The target was a bacteriocin immunity protein from Streptococcus, a member of the group of proteins that protect bacteria from their own antimicrobial peptides.

Target sequence: MKVAEKEELYKYLSAAYNLPQEAFSEALREKILEVAGQLDKEENLYILAGHLSRFINAELTALTCRAPKELVQLAHYLQEVQNHYRYASLFPGKVK

The binder was an antibody Fv with these starting chains: VH: EVQLVESGGGLVQPGRSLRLSCTASGFSIANTWMDWVRQAPGKGLEWVAEIHPKSHNYHTEYAESVKGRFTISRDDSKSIVYLQMNSLRTEDTALYYCTRNDLLKVGTKDDLAIHVWGKGTTVTVSS VL: DIQMTQSPSSVSASVGDRVTITCRASQSVYLSLNWYQQKPGKAPKLLIYKASNLASGVPSRFSGSGSGTDFTLTISSLQPEDFASYFCQQNLVIPLTFGGGTKVEME

Structure prediction before any mutation:
């Protein structure tokens, strides 16, 4: 499981945002930019990951063509972060 | 009848080239994603290359094992997809299938879109 | 890359049996999973697309279920023409990847 770090999350956000304009929806593009802008003030990156994950998962579930690799990589990273937070809350003292 | 027919396979020495053709009949390939998939003797299926329709700027993708050596292309007016295979290696030995591999929307008339595979053409690379 | 792990590798079964084949993706593929049937010397034939939708002309004894990483193909009552190999395939993202196959053979 991965603990969210601002630097790593930013790398994934940037890679997806730098995809061509037509690679995914404008709504998701705006959400990625919003999350990137909130990184400095958010202490719990799990909140940002959870909000963004819902948008990405909806996009990937509704696809009619191949998904961009960078978008899939961002989605999988966010899922790993959320899995870590879920595990840590269920088993206090087993996760550092 | 919707059909894909591959041709151009054969026995070649390592380092040589072959060009495979896939001829479509019974449908237009112009708006379709077309792929090459191969199956080595006694092995599973391995995706090789994909070419997008004109609406997606004919974008191409390759498996890492063939990138730089293989080139997928299409001629929509002739309903043919090509696979140019350069610098062939023994591990390229396989039955090569051409396939129309669109994502299908659930419950639409696009469900009538044909997801079809050819019968394959054999490529053997041996000294 | 997303690895597809398919089990079992083979099944011995009789006509009329219920056969279940599973496929697991190393990371979520959402609903972007296909099932194929392949008979010896023949090309693969699409059975199920987007995890649970029957392809045109496929008998209703075939069904698919699952989402994310865990998927199942079920043949509710095996028929003589169903002895074949079966493959799952994710088509979310390149490289497109296939399961190793399950051979269903006569007991």
């Amino acid at each position: 499981m991965k603990v969210a770090e601002k630097e790593e999350l930013y790398k994934y956000l940037s890679a997806a945002y730098n995809l061509p304009q037509e690679a995914f929806s404008e709504a998701l593009r705006e959400k990625i930019l919003e999350v990137a802008g909130q990184l400095d003030k958010e202490e719990n990156l799990y909140i940002l990951a959870g909000h963004l994950s819902r948008f990405i998962n909806a996009e990937l579930t509704a696809l009619t063509c191949r998904a961009p690799k960078e978008l899939v990589q961002l989605a999988h990273y966010l899922q790993e972060v959320q899995n870590h937070y879920r595990y840590a809350s269920l088993f206090p003292g087993k996760v550092k | 009848e919707v059909q894909l027919v591959e041709s151009g396979g054969g026995l070649v020495q390592p380092g040589r080239s072959l060009r495979l053709s896939c001829t479509a009949s019974g449908f237009s390939i112009a708006n379709t994603w077309m792929d090459w998939v191969r199956q080595a003797p006694g092995k599973g299926l391995e995706w090789v290359a994909e070419i997008h329709p004109k609406s997606h700027n004919y974008h191409t993708e390759y498996a890492e094992s063939v990138k730089g050596r293989f080139t997928i292309s299409r001629d929509d007016s002739k309903s043919i997809v090509y696979l140019q295979m350069n610098s062939l290696r023994t591990e390229d030995t396989a039955l090569y299938y051409c396939t129309r591999n669109d994502l299908l929307k659930v419950g639409t008339k696009d469900d009538l879109a044909i997801h079809v595979w050819g019968k394959g053409t054999t490529v053997t690379v041996s000294s | 890359d997303i690895q597809m792990t398919q089990s079992p590798s083979s099944v011995s079964a009789s006509v009329g049996d219920r056969v279940t084949i599973t496929c697991r993706a190393s990371q979520s593929v959402y609903l972007s999973l296909n099932w194929y049937q392949q008979k010896p010397g023949k090309a693969p034939k699409l059975l199920i697309y987007k995890a649970s939708n029957l392809a045109s002309g496929v008998p209703s004894r075939f069904s698919g279920s699952g989402s994310g990483t865990d998927f199942t193909l079920t043949i509710s009552s095996l028929q003589p023409e169903d002895f074949a190999s079966y493959f799952c395939q994710q088509n979310l993202v390149i490289p497109l990847t296939f399961g190793g196959g399950t051979k269903v053979e006569m007991e």

The site centred on the target loop from Leu63 to Pro68, flanked by one helix carrying Asn57, Leu60 and Thr61 and another carrying Lys69, Val72 and His76. Binder residues are marked VH or VL, and numbering runs sequentially along each chain, without an antibody scheme. All structures and binding outcomes here were computed, with no experimental measurements behind them.

## Candidate 1: VL Y30D

VL Y30D put aspartate in place of a CDR-L1 tyrosine that hydrogen-bonded to target Asn57 and lay against both Asn57 and Leu60. The predicted verdict was a severely impaired binder, and the starting design stayed.

The variant could not be placed reliably on the target. A short, charged side chain probably could neither cover the leucine nor reach the asparagine as the phenol ring had.

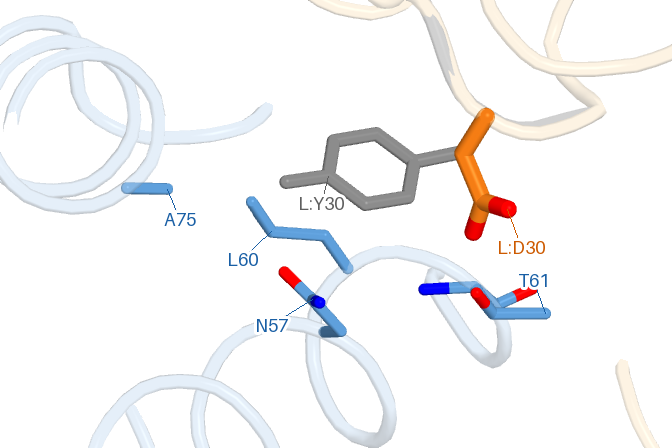
VL Y30D laid onto the earlier design's pose, with the old side chain gray, the new one orange and target Asn57, Leu60, Thr61 and Ala75 blue. In every panel, a dashed line is a polar contact in that particular model; some don't hold up in repeat predictions, and the text doesn't count them.

## Candidate 2: VL Y30T

VL Y30T replaced the same tyrosine, beside target Asn57 and Leu60, with a small, neutral residue bearing a hydroxyl. The edit was predicted to be highly detrimental to binding and was dropped.

Again no dependable pose emerged. Since threonine is uncharged, the likelier explanation for both results was loss of the ring's reach and packing surface.

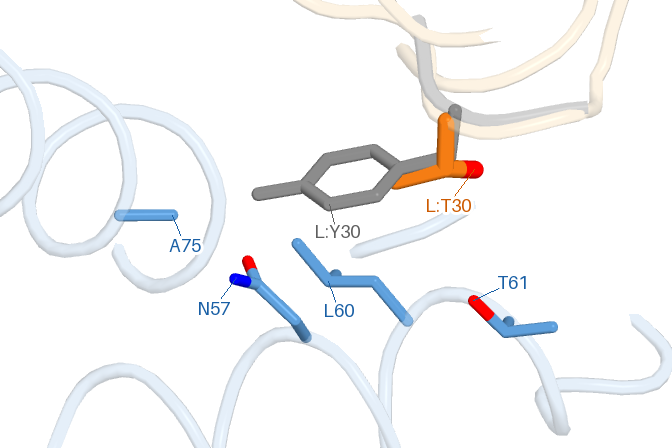
VL Y30T beside target Asn57, Leu60, Thr61 and Ala75.

## Candidate 3: VH D110E

VH D110E lengthened a CDR-H3 aspartate that had no consistent contact with the target. Relative to the best design so far, predicted affinity was neither raised nor lowered, and the aspartate stayed.

The glutamate found no lasting partner on the target either. Keeping the charge while adding one methylene presumably changed little at the interface.

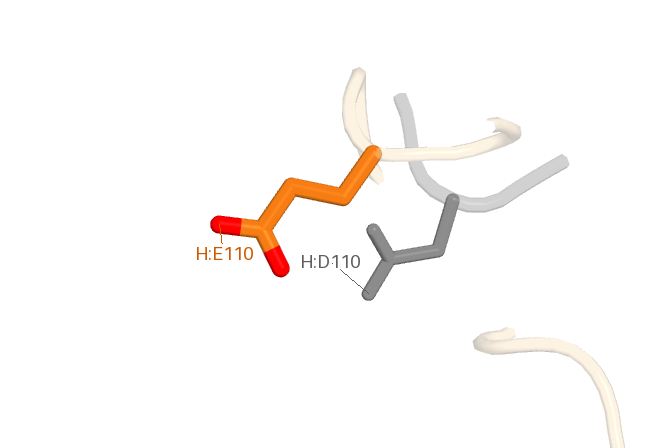
VH D110E, with no target residue near enough to be drawn.

## Candidate 4: VH E50W

VH E50W introduced tryptophan in CDR-H2, where the glutamate formed a salt bridge with target Arg66. Swapped into the best design so far, it greatly impaired modelled binding and was not kept.

The complex was too uncertain for new contacts to be read. The edit removed a countercharge for the arginine and added a bulky ring near it, and either change could have been responsible.

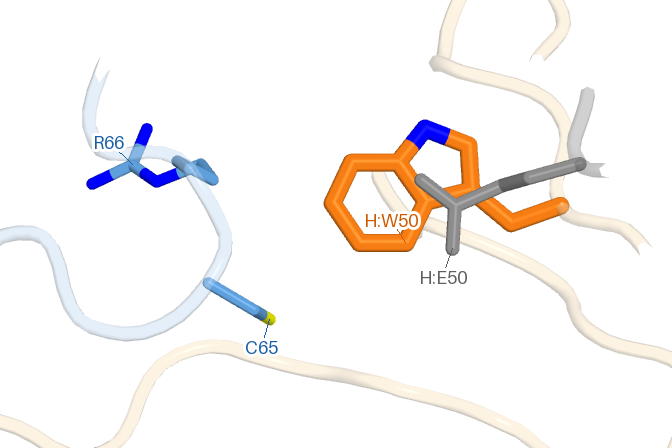
VH E50W beside target Cys65 and Arg66.

## Candidate 5: VH K105Q

VH K105Q exchanged a CDR-H3 lysine, which rested against target Thr64, for neutral glutamine. With this edit, the candidate ranked alongside the best design so far in predicted binding, and the lysine was retained.

The glutamine only grazed Thr64. This suggested that neither the positive charge nor the lysine's packing contributed much.

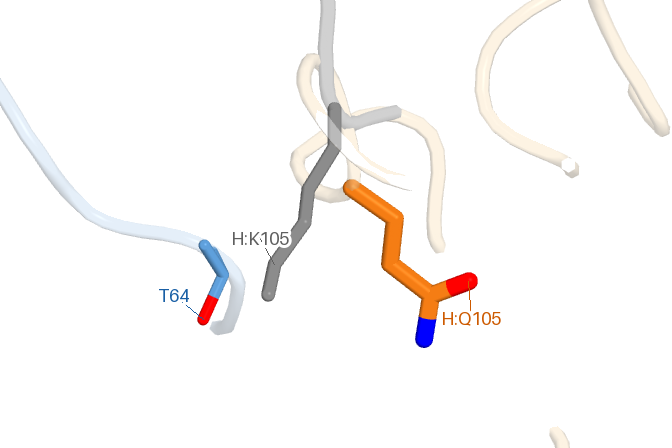
VH K105Q near target Thr64, with the old binder laid onto the new pose.

## Candidate 6: VL L92T

VL L92T placed threonine in CDR-L3, where the leucine packed against target Ala67 and Val72 and shared a main-chain hydrogen bond with Ala67. Computed binding deteriorated sharply, so the leucine stayed.

No trustworthy pose was obtained. Threonine can make the same backbone bond in principle, so the loss probably came from the side chain, which would have brought a hydroxyl to a nonpolar patch.

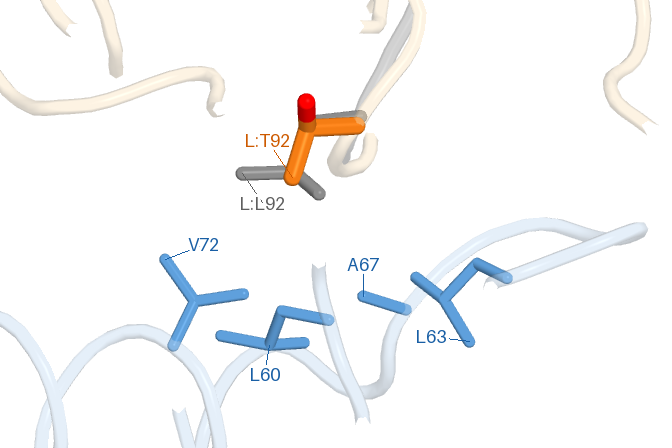
VL L92T laid onto the earlier design's pose, among target Leu60, Leu63, Ala67 and Val72.

## Candidate 7: VL Q27H

VL Q27H changed a CDR-L1 glutamine that both hydrogen-bonded to target His76 and leaned on it. The computed verdict was an equivalent binder, and the edit was not carried forward.

The new histidine still packed against His76, without the hydrogen bond. That bond may have been worth little, as is common where water competes for polar groups.

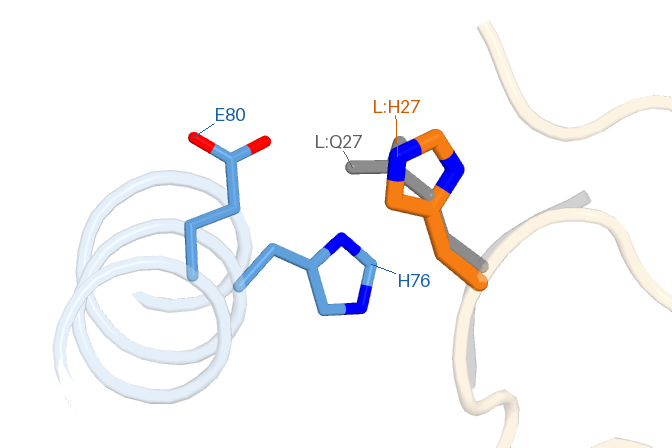
VL Q27H beside target His76 and Glu80.

## Candidate 8: VL L96Q

VL L96Q put a polar amide in place of a CDR-L3 leucine that lay against target Arg66. The edit was predicted to be detrimental to binding and was set aside.

The glutamine still packed against Arg66, and VH Asp35 gained a salt bridge to that arginine, so the contacts alone did not explain the loss. Leucine's shape and nonpolar surface may have made a better wall beside the arginine.

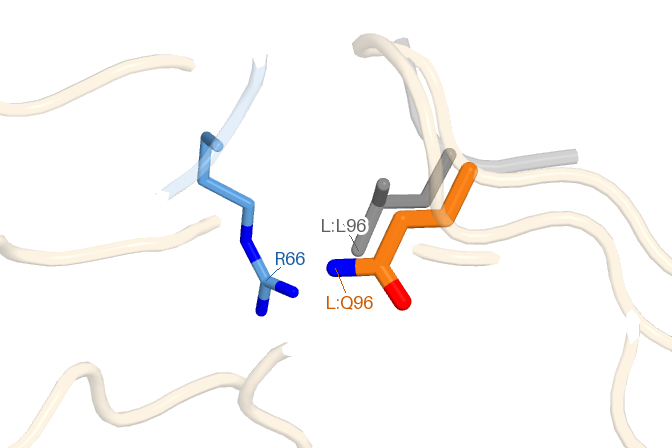
VL L96Q beside target Arg66.

## Candidate 9: VL L96Y

VL L96Y replaced the same leucine next to target Arg66 with a large aromatic residue. Relative to the best design so far, expected affinity was greatly lowered, and the leucine again stayed.

The variant's position on the target was uncertain. Tyrosine can stack with arginine, but here it may have lacked room. Together with the glutamine result, this pointed to a preference for a moderately sized aliphatic side chain.

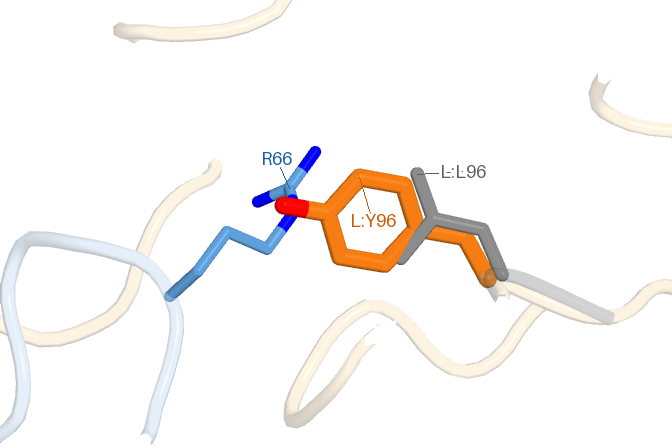
VL L96Y laid onto the earlier design's pose, next to target Arg66.

## Candidate 10: VL S28G

VL S28G removed the side chain of a CDR-L1 serine whose backbone hydrogen-bonded to target His76. Introduced into the best design so far, it did not appreciably alter predicted binding, and the serine was kept.

Glycine made the same bond. The interaction belonged to the main chain, which probably explained why the side chain was dispensable.

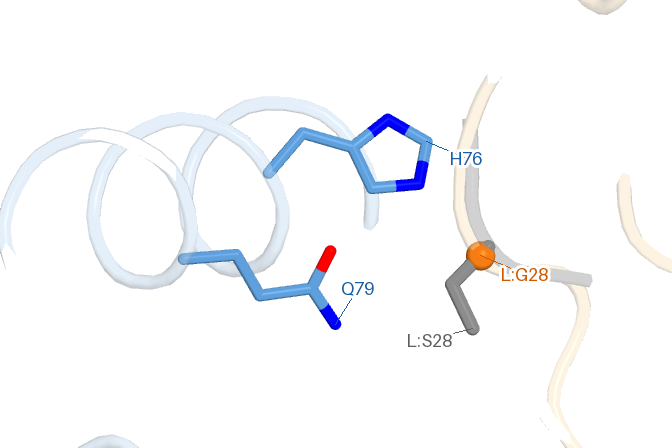
VL S28G beside target His76 and Gln79.

## Candidate 11: VH H52R

VH H52R substituted arginine for a CDR-H2 histidine with no stable target contact. With this edit, the candidate ranked above the best design so far in predicted binding and took its place.

VH Arg52 made no stable target contact either. Elsewhere, however, VH Trp33 now packed against target Arg66, and VH Asp35 formed a salt bridge with it. The benefit was probably indirect, through a rearrangement of the residues around the target's arginine. The same salt bridge had appeared with VL L96Q, so it was no guarantee of a gain by itself.

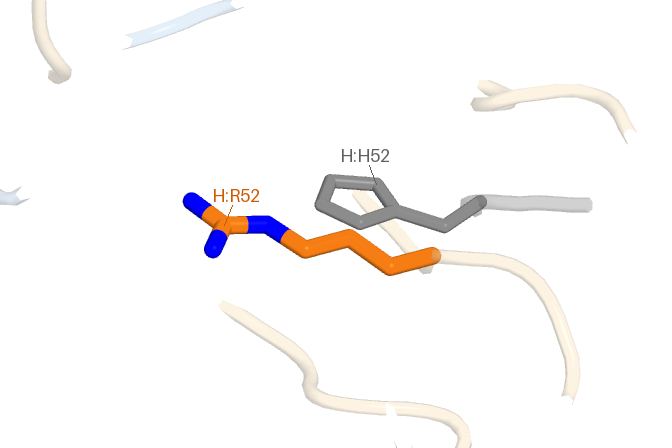
VH H52R, with no target residue close enough to be shown.

## Candidate 12: VH D111V

VH D111V, made on the design carrying VH H52R, put valine in place of a CDR-H3 aspartate that did not consistently touch the target. Modelled binding improved, and the edit was carried forward.

The valine packed against target Thr64, and neighbouring VH Leu112 gained a backbone-to-backbone hydrogen bond with the same threonine. A carboxylate is costly to take out of water, whereas valine is easily buried and favours an extended backbone. Either property could have helped CDR-H3 settle along the target loop.

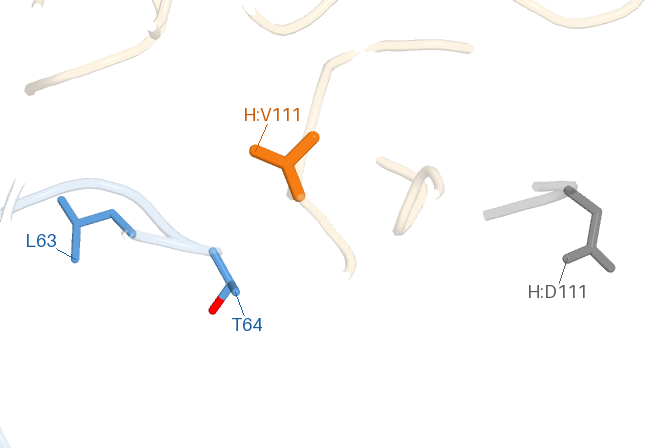
VH D111V beside target Leu63 and Thr64, with the old binder laid onto the new pose.

## Candidate 13: VL I94A

VL I94A, added to VH H52R/D111V, trimmed a CDR-L3 isoleucine that only brushed target Arg66. The predicted verdict was an improved binder, which became the best design so far.

The alanine made only marginal contact with target Lys69, while VH Trp33 regained the packing against target Cys65 seen in the starting design. Since alanine offered so little directly, removing bulk may have let the surrounding loops sit better on the target.

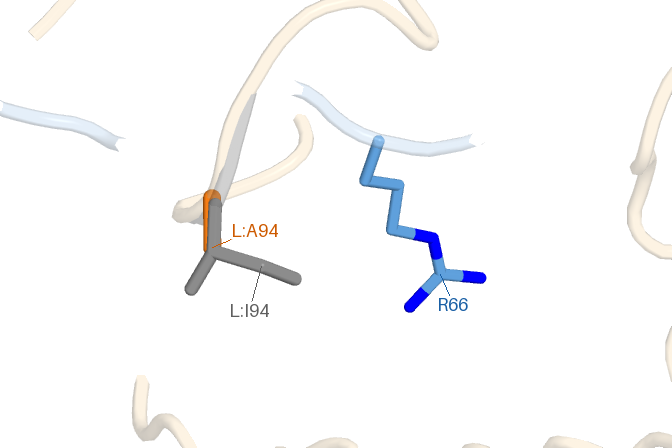
VL I94A near target Arg66.

## Candidate 14: VL L92V

VL L92V shortened the CDR-L3 leucine, which in the best design so far touched target Val72 and kept its main-chain hydrogen bond with Ala67. The edit was predicted to be neutral for binding and was not adopted.

Valine preserved the backbone bond and packed against target Leu63 instead of Val72. Valine and threonine have nearly the same shape, so the contrast with VL L92T suggested that nonpolar character mattered more than length. The two edits were made on different backgrounds, however, which limited the comparison.

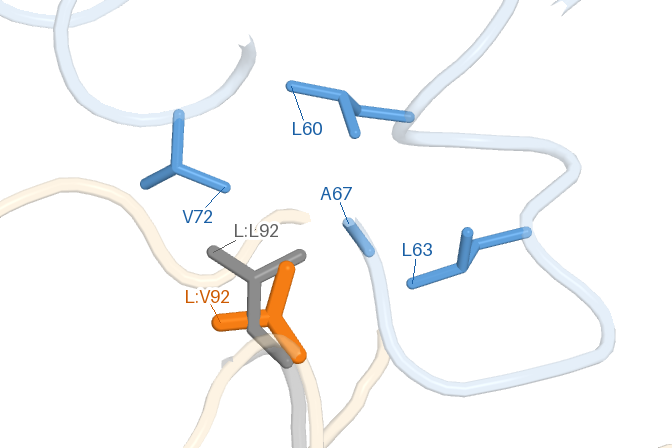
VL L92V among target Leu60, Leu63, Ala67 and Val72.

## Candidate 15: VL L31V

VL L31V shortened a CDR-L1 leucine that sat against target Thr61. Relative to the best design so far, computed affinity was essentially unchanged, and the leucine remained.

Valine scarcely reached Thr61. The packing it gave up was probably a minor part of the interface.

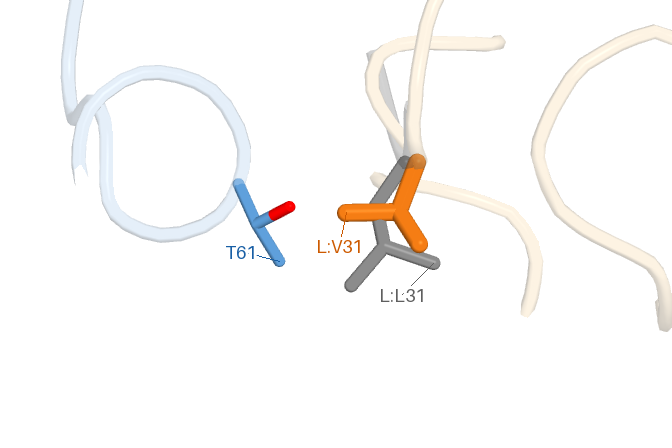
VL L31V beside target Thr61.

## The resulting design and the target's preferences

The best design overall was candidate 13, carrying VH H52R/D111V and VL I94A. It was predicted to bind far better than the starting design, and its interface was modelled with confidence.

Final sequences: VH: EVQLVESGGGLVQPGRSLRLSCTASGFSIANTWMDWVRQAPGKGLEWVAEIRPKSHNYHTEYAESVKGRFTISRDDSKSIVYLQMNSLRTEDTALYYCTRNDLLKVGTKDVLAIHVWGKGTTVTVSS VL: DIQMTQSPSSVSASVGDRVTITCRASQSVYLSLNWYQQKPGKAPKLLIYKASNLASGVPSRFSGSGSGTDFTLTISSLQPEDFASYFCQQNLVAPLTFGGGTKVEME

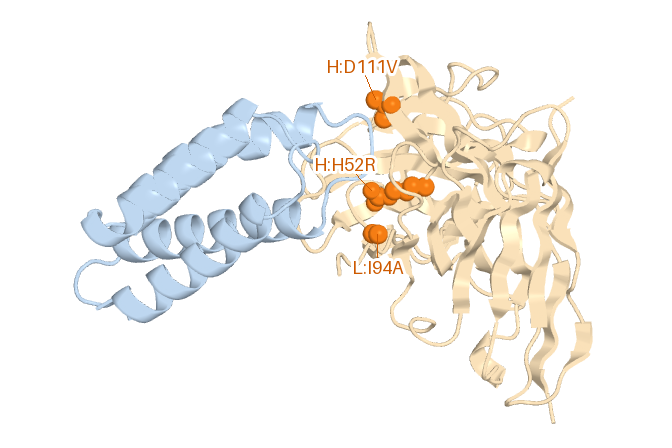
The whole final complex, with the target pale blue, the binder pale orange and the side chains that differ from the start as orange spheres.

The predictions favoured a binder that surrounded target Arg66 with complementary charge and close packing. VH Glu50 and VH Asp35 supplied salt bridges, VH Asn101 a hydrogen bond, and VH Trp33 and VL Leu96 the walls. Arginine at VH 52 and a small residue at VL 94 were also favoured, apparently for their effects on other residues.

On either side of Arg66, the modelled interface paired backbone hydrogen bonds with nonpolar side chains. Valine suited VH 111 against target Thr64, alongside the backbone bond from VH Leu112, and leucine or valine suited VL 92 at target Ala67. Against target Asn57 and Leu60, tyrosine at VL 30 was strongly preferred to both smaller residues tried. VH 105, VH 110, VL 27, VL 28 and VL 31 each tolerated the one edit made there.

The predictions argued against small polar residues at VL 30, a polar threonine at VL 92, polar or bulky replacements at VL 96, and trading the acid at VH 50 for a large aromatic ring.